# Substitutions in a minibinder against a flagellar hook capping protein

The target was the flagellar hook capping protein from Moorella.

Target sequence: MNASSVTATGSGTTATVTSRGLGKDDFLKLLAAQLRNQDPLNPMSNTEFIAQMAQFSALEQMNNLNESFNLVRQELQESMMLQAVSLMGKEVAAVVDDQTLTGTVSKVSWTAEGVMLLVGGQQVPLQAIAEVALPAAPAQTAPAG

Starting binder: SAFARYIRRLLRRLVRAVRERMRDFEDEVDDLADAAGVDRDDPAIRRLRRQGRRQFRQFARQQFREFFELIRQML

All structures and outcomes here were predicted by computation, and none was measured experimentally.

## Leu32→Ile and Leu75→Glu

In the starting binder, our first reference, Leu32 in helix 1 lay against target Phe27, Ile50 and Met53, and the terminal Leu75 touched target Gln127. In terms of predicted binding, Leu32→Ile with Leu75→Glu was neither a gain nor a loss, so the reference stayed. Ile32 lost Phe27 but kept its other two partners, and the glutamate found no steady contact. The lost contacts were apparently minor.

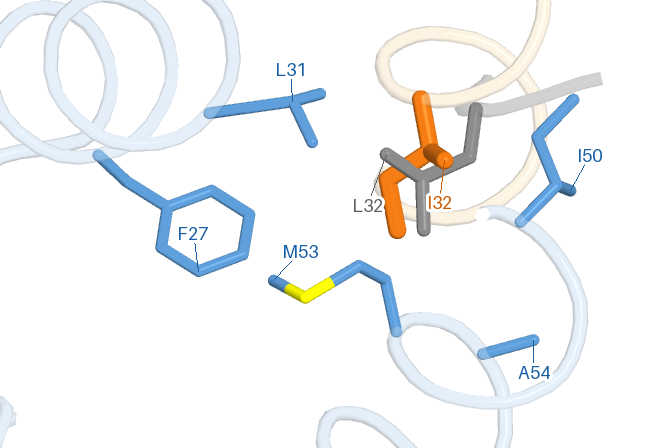
Leu32→Ile, with the old side chain gray, the new one orange, and target residues including Phe27, Ile50 and Met53 blue. Dashes in these pictures mark polar contacts in a single prediction; the discussion ignores those that don't recur across predictions.

## Ala17→Gly and Phe56→Asp

Binder Ala17 in helix 1 grazed target Leu65 and Ser68, while Phe56 in helix 2 rested on target Gln61 and Met62. With Ala17→Gly and Phe56→Asp, the design was predicted to be a far poorer binder. It could not be placed reliably on the target. Burying a carboxylate is costly and glycine weakens helices, so either could have been responsible.

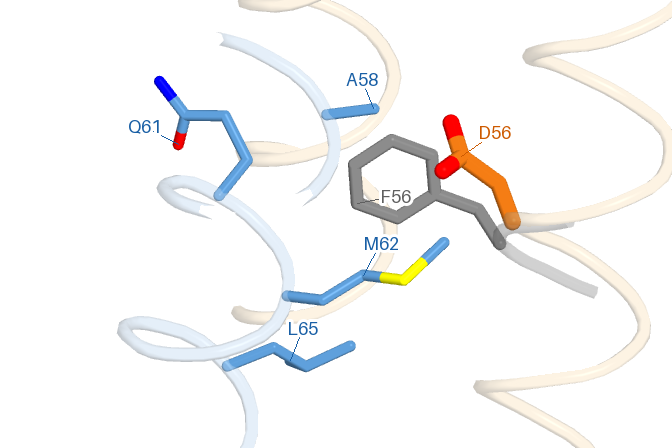
Phe56→Asp, overlaid on the reference pose, near target Gln61, Met62 and Leu65.

## Phe25→Ser and Leu32→Phe

Phe25→Ser removed a helix 1 ring covering target Ala54, Ser57 and Ala58, and Leu32→Phe added one facing target Phe27, Ile50 and Met53. Computed binding was essentially unaltered, and neither substitution was kept. Ser25 only brushed the target, Phe32 missed Phe27, and binder Asp31 lost its salt bridge to target Lys24. These losses did not explain the even outcome.

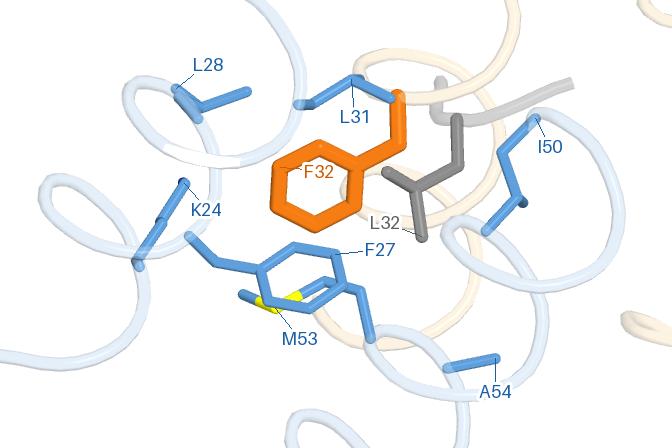
Leu32→Phe among target Phe27, Ile50 and Met53.

## Glu28→Arg and Met74→Phe

Binder Glu28 in helix 1 hydrogen-bonded to target Ser57 and Gln61; Met74, ending helix 2, contacted target Leu76, Gln77 and Met80. For predicted binding, Glu28→Arg with Met74→Phe was an improvement, and this variant became the reference.

Phe74 kept Leu76 and Met80 and made a backbone hydrogen bond to target Gln127, while binder Leu70 picked up Gln77. Arg28 gave up both hydrogen bonds. A ring fitting the hydrophobic patch seemed the likelier source of the gain, though the substitutions were not separated.

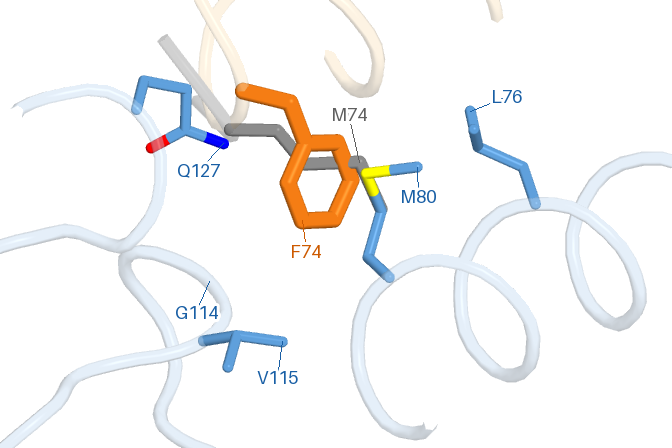
Met74→Phe near target Leu76, Met80 and Gln127, with the old binder overlaid on the new pose.

## Val18→Ile and Phe64→Ser

Binder Val18 in helix 1 touched target Leu65, and Phe64 in helix 2 met target Phe69. Val18→Ile with Phe64→Ser was modelled as a much poorer binder than the reference. Ile18 reached both Leu65 and Phe69, but Ser64 scarcely met Phe69. Exchanging a large ring for a small polar group probably left a packing gap.

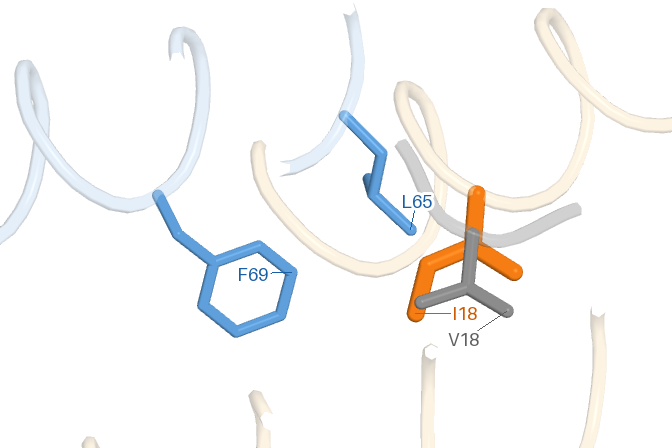
Val18→Ile beside target Leu65 and Phe69.

## Leu14→Gln and Gln63→Arg

Binder Leu14 in helix 1 sat against target Phe69 and Val72; Gln63 in helix 2 also touched Phe69 and hydrogen-bonded to target Asn66. Weaker binding was computed for Leu14→Gln with Gln63→Arg. Gln14 retained its neighbours and bonded to target Ser68, but Arg63 lost the Asn66 bond. That loss, or a polar amide on a hydrophobic surface, may have outweighed the new bond.

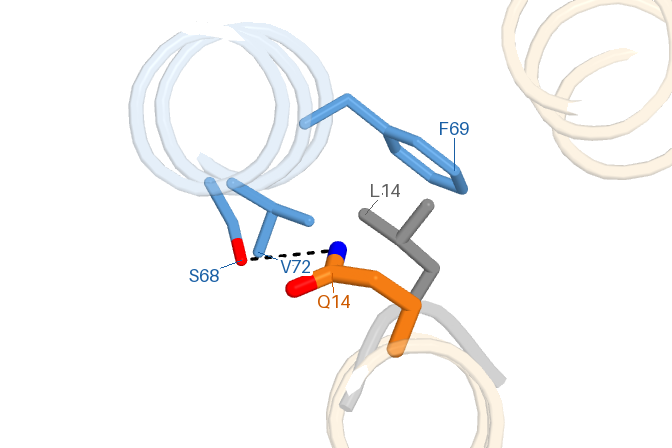
Leu14→Gln against target Ser68, Phe69 and Val72.

## Phe25→Trp and Arg28→Lys

In binder helix 1, Phe25 covered target Ala54, Ser57 and Ala58, and Arg28 just reached Ser57. Phe25→Trp with Arg28→Lys brought neither gain nor loss in predicted binding, and the reference stood. Trp25 kept the packing and hydrogen-bonded to the Ala54 backbone, while Lys28 remained peripheral. The new bond perhaps only replaced one to water.

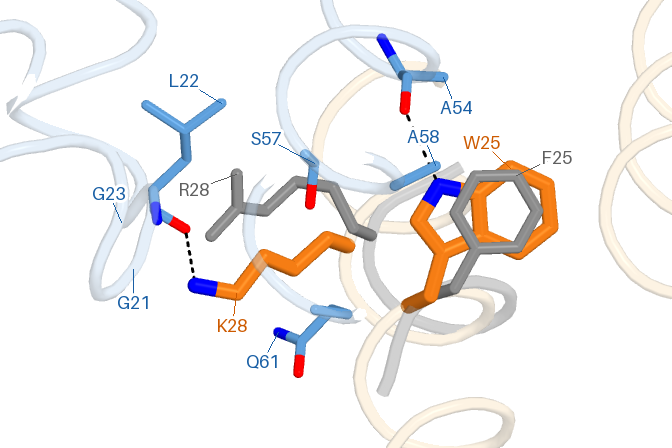
Phe25→Trp and Arg28→Lys near target Leu22, Gly23, Ala54, Ser57 and Ala58.

## Phe64→Trp and Gln73→Lys

In binder helix 2, Phe64 contacted target Phe69, and the Gln73 backbone bonded to target Gln127. Phe64→Trp with Gln73→Lys was expected to make a poorer binder. Both contacts survived, and binder Glu66 gained a salt bridge to target Arg73, but packing against target Ser57 and Gln77 was lost. The bulkier indole may have shifted the helices.

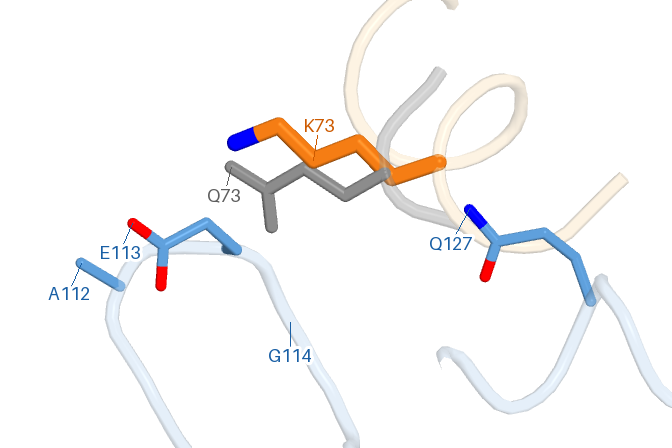
Gln73→Lys beside target Ala112, Glu113, Gly114 and Gln127.

## Arg9→Tyr and Ala17→Pro

In binder helix 1, Arg9 had no steady partner and Ala17 lightly touched target Leu65 and Ser68. The calculation gave weaker binding for Arg9→Tyr with Ala17→Pro. Both new residues only skimmed the target, and binder Phe25, Gln63 and Phe64 lost contacts with target Ser57, Asn66 and Phe69, respectively. Despite some gains elsewhere, this rearrangement suggested that proline had distorted the helix.

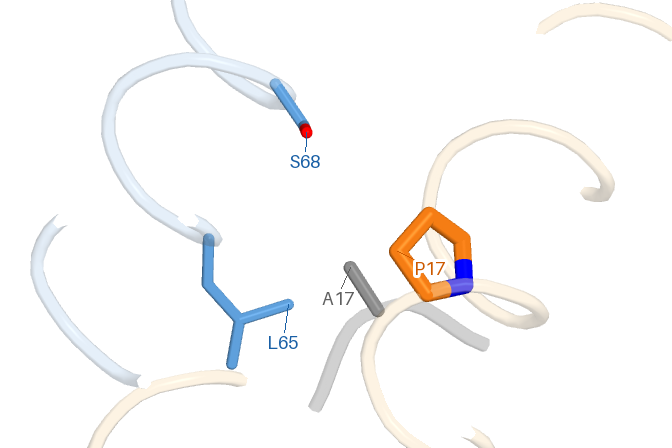
Ala17→Pro opposite target Leu65 and Ser68.

## Phe64→Met, Glu66→Asp, Leu70→Arg and Leu75→Phe

In binder helix 2, Phe64 met target Phe69, Glu66 grazed target Arg73, and Leu70 lay on target Arg73, Leu76 and Gln77; the terminal Leu75 brushed target Gln127. In predicted binding, the four substitutions together were a step backward.

Met64 still touched Phe69, Asp66 had no steady contact, and Phe75 stayed marginal. Arg70 lost Leu76 and Gln77 and brought its positive charge close to target Arg73, making repulsion a plausible contributor.

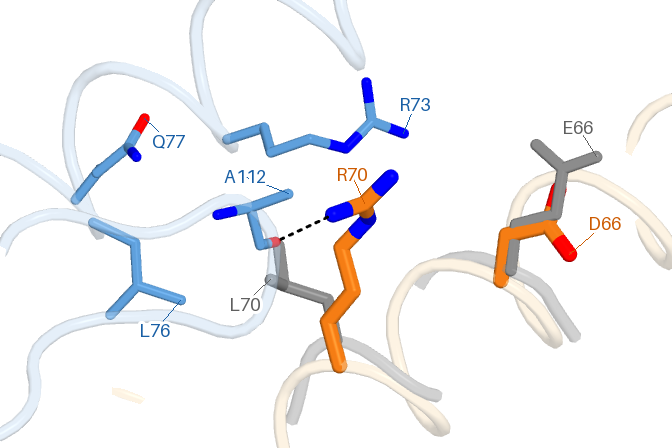
Leu70→Arg and Glu66→Asp around target Arg73, Leu76 and Gln77.

## Arg21→Thr and Phe56→Trp

Binder Arg21 in helix 1 hydrogen-bonded to target Gln61 and lay along it and Leu65; Phe56 in helix 2 covered target Gln61 and Met62. Arg21→Thr with Phe56→Trp gave what was predicted to be a poorer binder. Thr21 kept only Leu65, which Trp56 now also reached. The extra aromatic surface apparently could not replace the arginine's hold on Gln61, or was itself too bulky.

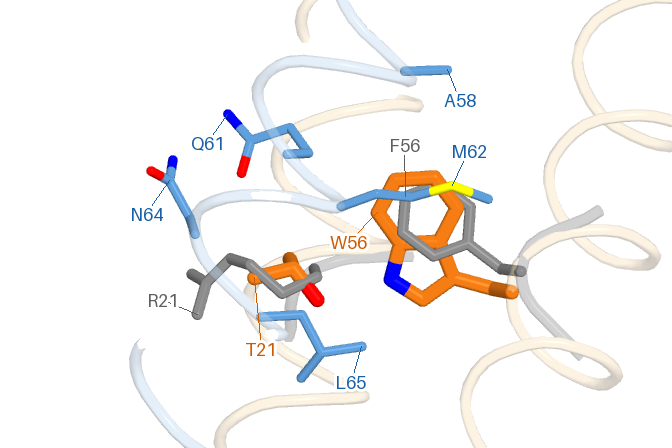
Phe56→Trp and Arg21→Thr around target Gln61, Met62 and Leu65.

## Ala36→Phe, Asp39→Pro, Ile71→Val and Phe74→Tyr

Binder Ala36, late in helix 1, touched target Asn46 and Ile50, while Asp39 in the loop had no steady partner. In helix 2, Ile71 grazed target Leu76, and Phe74 contacted target Leu76, Met80 and Gln127. Tighter binding was computed for the four substitutions, and all entered the reference.

Phe36 added target Ala32 and Phe49 and a backbone hydrogen bond to Asn46. Tyr74 kept Met80 and traded its other partners for target Val115, bonding to its backbone. Pro39 and Val71 added no contacts. Filling the hydrophobic site around Phe49 probably helped, but no single substitution could be credited.

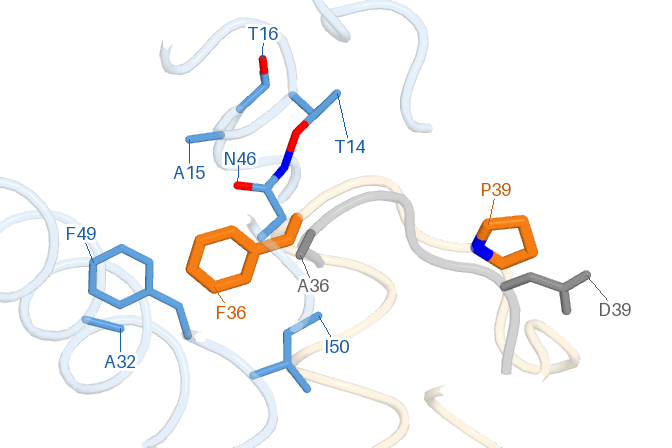
Ala36→Phe and Asp39→Pro with target Ala32, Asn46, Phe49 and Ile50.

## Ala35→His and Gln63→Tyr

Binder Ala35 in helix 1 touched target Lys29, and Gln63 in helix 2 engaged target Asn66 and Phe69. Ala35→His with Gln63→Tyr was a step backward in modelled binding. His35 had no steady contact. Tyr63 made more contacts, spanning target Leu65, Asn66 and Phe69, but binder Val18 and Phe64 both lost Phe69. The ring may have displaced useful neighbours.

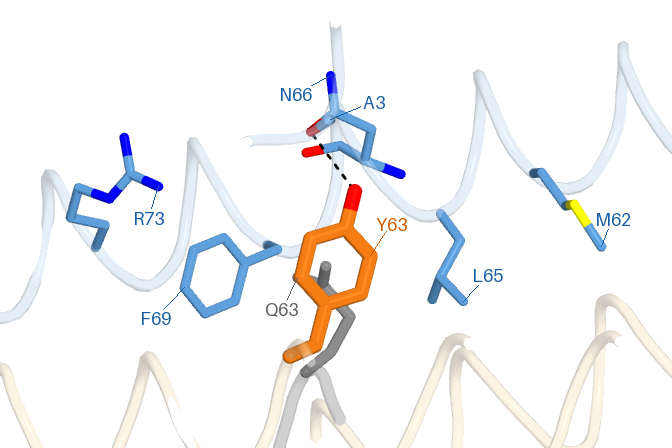
Gln63→Tyr against target Leu65, Asn66 and Phe69.

## Phe25→Trp and Ala44→Arg

Binder Phe25 still covered target Ala54, Ser57 and Ala58, and Ala44, early in helix 2, touched target Thr47. Phe25→Trp with Ala44→Arg was predicted to be on par with the reference and was not kept. Trp25 again bonded to the Ala54 backbone, and Arg44 retained Thr47. Position 25 seemed to tolerate a larger ring without profiting from it.

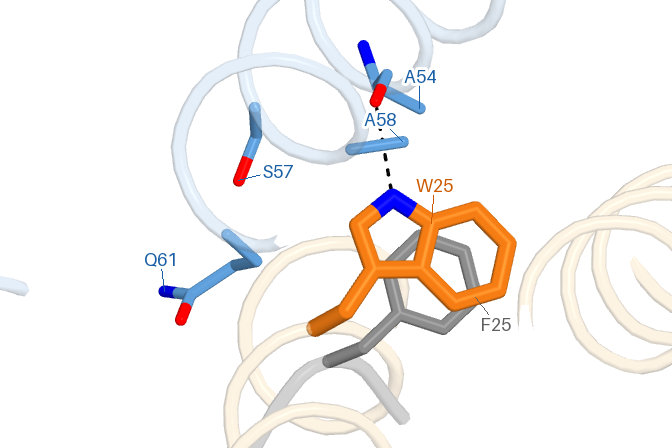
Phe25→Trp over target Ala54, Ser57 and Ala58.

## Arg13→Lys and Phe67→Pro

Binder Arg13 in helix 1 formed a salt bridge with target Glu75, and Phe67 in helix 2 rested on target Val72. Far weaker binding was computed for Arg13→Lys with Phe67→Pro. Lys13 preserved the bridge, but Pro67 had no steady contact, and binder Gln63 and Leu70 lost interactions on either side. Proline probably disrupted the helix as well as removing a ring.

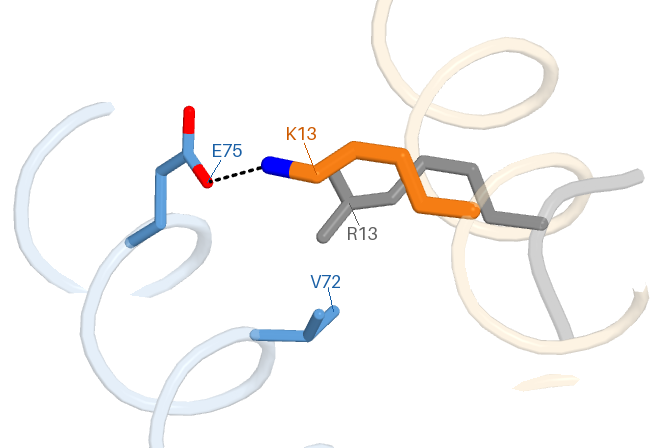
Arg13→Lys near target Val72 and Glu75.

## Leu10→Asp and Phe36→Asp

In binder helix 1, Leu10 lay on target Val72 and Leu76, and Phe36 sat among target Ala32, Asn46, Phe49 and Ile50. In predicted binding, Leu10→Asp with Phe36→Asp was a large step backward. No reliable model of the complex emerged, presumably because carboxylates were ill suited to these largely hydrophobic sites.

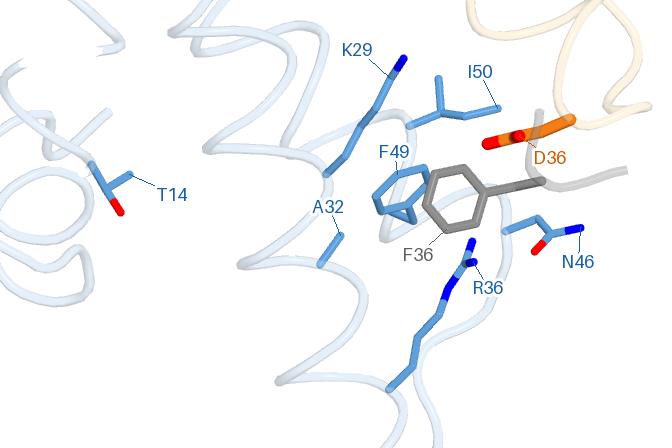
Phe36→Asp with target Ala32, Asn46, Phe49 and Ile50.

## Leu70→Glu and Gln73→Lys

In binder helix 2, Leu70 contacted target Arg73, Leu76 and Gln77, while Gln73 bonded to the target's Glu113 backbone and Gln127. Leu70→Glu with Gln73→Lys was predicted to make a better binder and became the reference.

Glu70 kept the packing and added a hydrogen bond to Gln77. Lys73 retained Gln127, lay along target Glu113 and Gly114, and bonded to the backbone of target Ala112. Each new charge sat beside an oppositely charged target residue, which may have helped even without a salt bridge. Lys73 had also appeared in a poorer variant, alongside Trp64, so its own contribution remained uncertain.

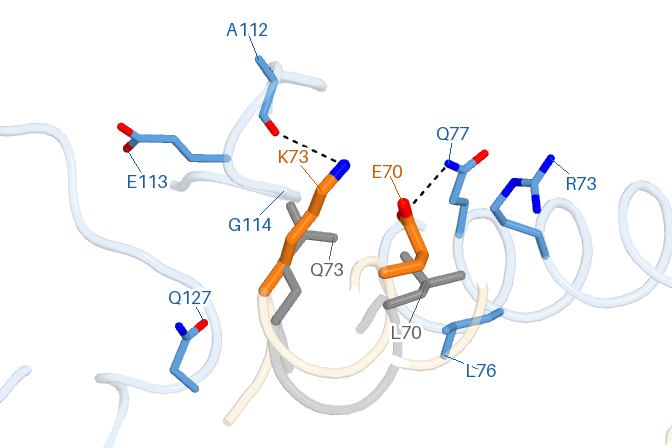
Leu70→Glu and Gln73→Lys with target Arg73, Gln77, Ala112 and Glu113.

## The final design and what the target wants

That last variant was the best overall, with a confidently modelled interface and far better predicted binding than the start. It carried Glu28→Arg, Ala36→Phe, Asp39→Pro, Leu70→Glu, Ile71→Val, Gln73→Lys and Met74→Tyr.

Final binder: SAFARYIRRLLRRLVRAVRERMRDFEDRVDDLADAFGVPRDDPAIRRLRRQGRRQFRQFARQQFREFFEEVRKYL

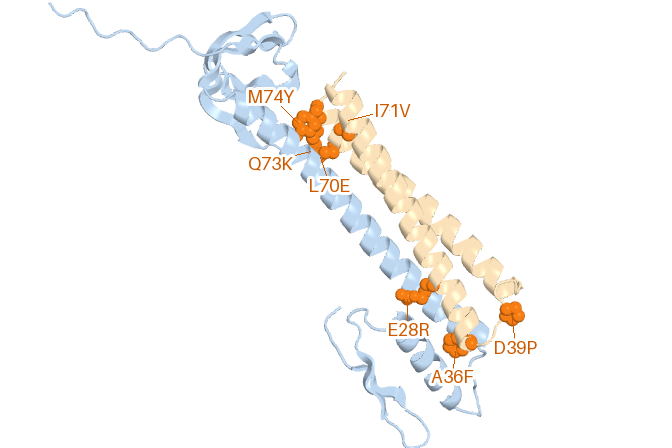
The final complex, with the target pale blue, the binder pale orange, and side chains that differ from the start as orange spheres.

The predictions favored two intact helices presenting a hydrophobic face to the target's helical stretch from Asn46 to Met80. Binder Leu10, Leu14, Val18, Phe56, Phe59, Phe64 and Phe67 carried the centre, around target Met62, Leu65, Phe69 and Val72. Alongside them, binder Arg13, Arg21 and Gln63 supplied polar partners for target Glu75, Gln61 and Asn66.

Toward the ends, the favored variants had an aromatic residue at binder position 36 against target Phe49 and Ile50, another at 74 against target Met80, and glutamate at 70 together with lysine at 73. Binder positions 25, 32 and 44 appeared tolerant.

The predictions disfavored variants with proline inside a helix, aspartate or other polar groups at the main hydrophobic sites, arginine facing target Arg73, or bulkier side chains at binder positions 56, 63 and 64. Because substitutions always came in groups, each of these preferences is an inference.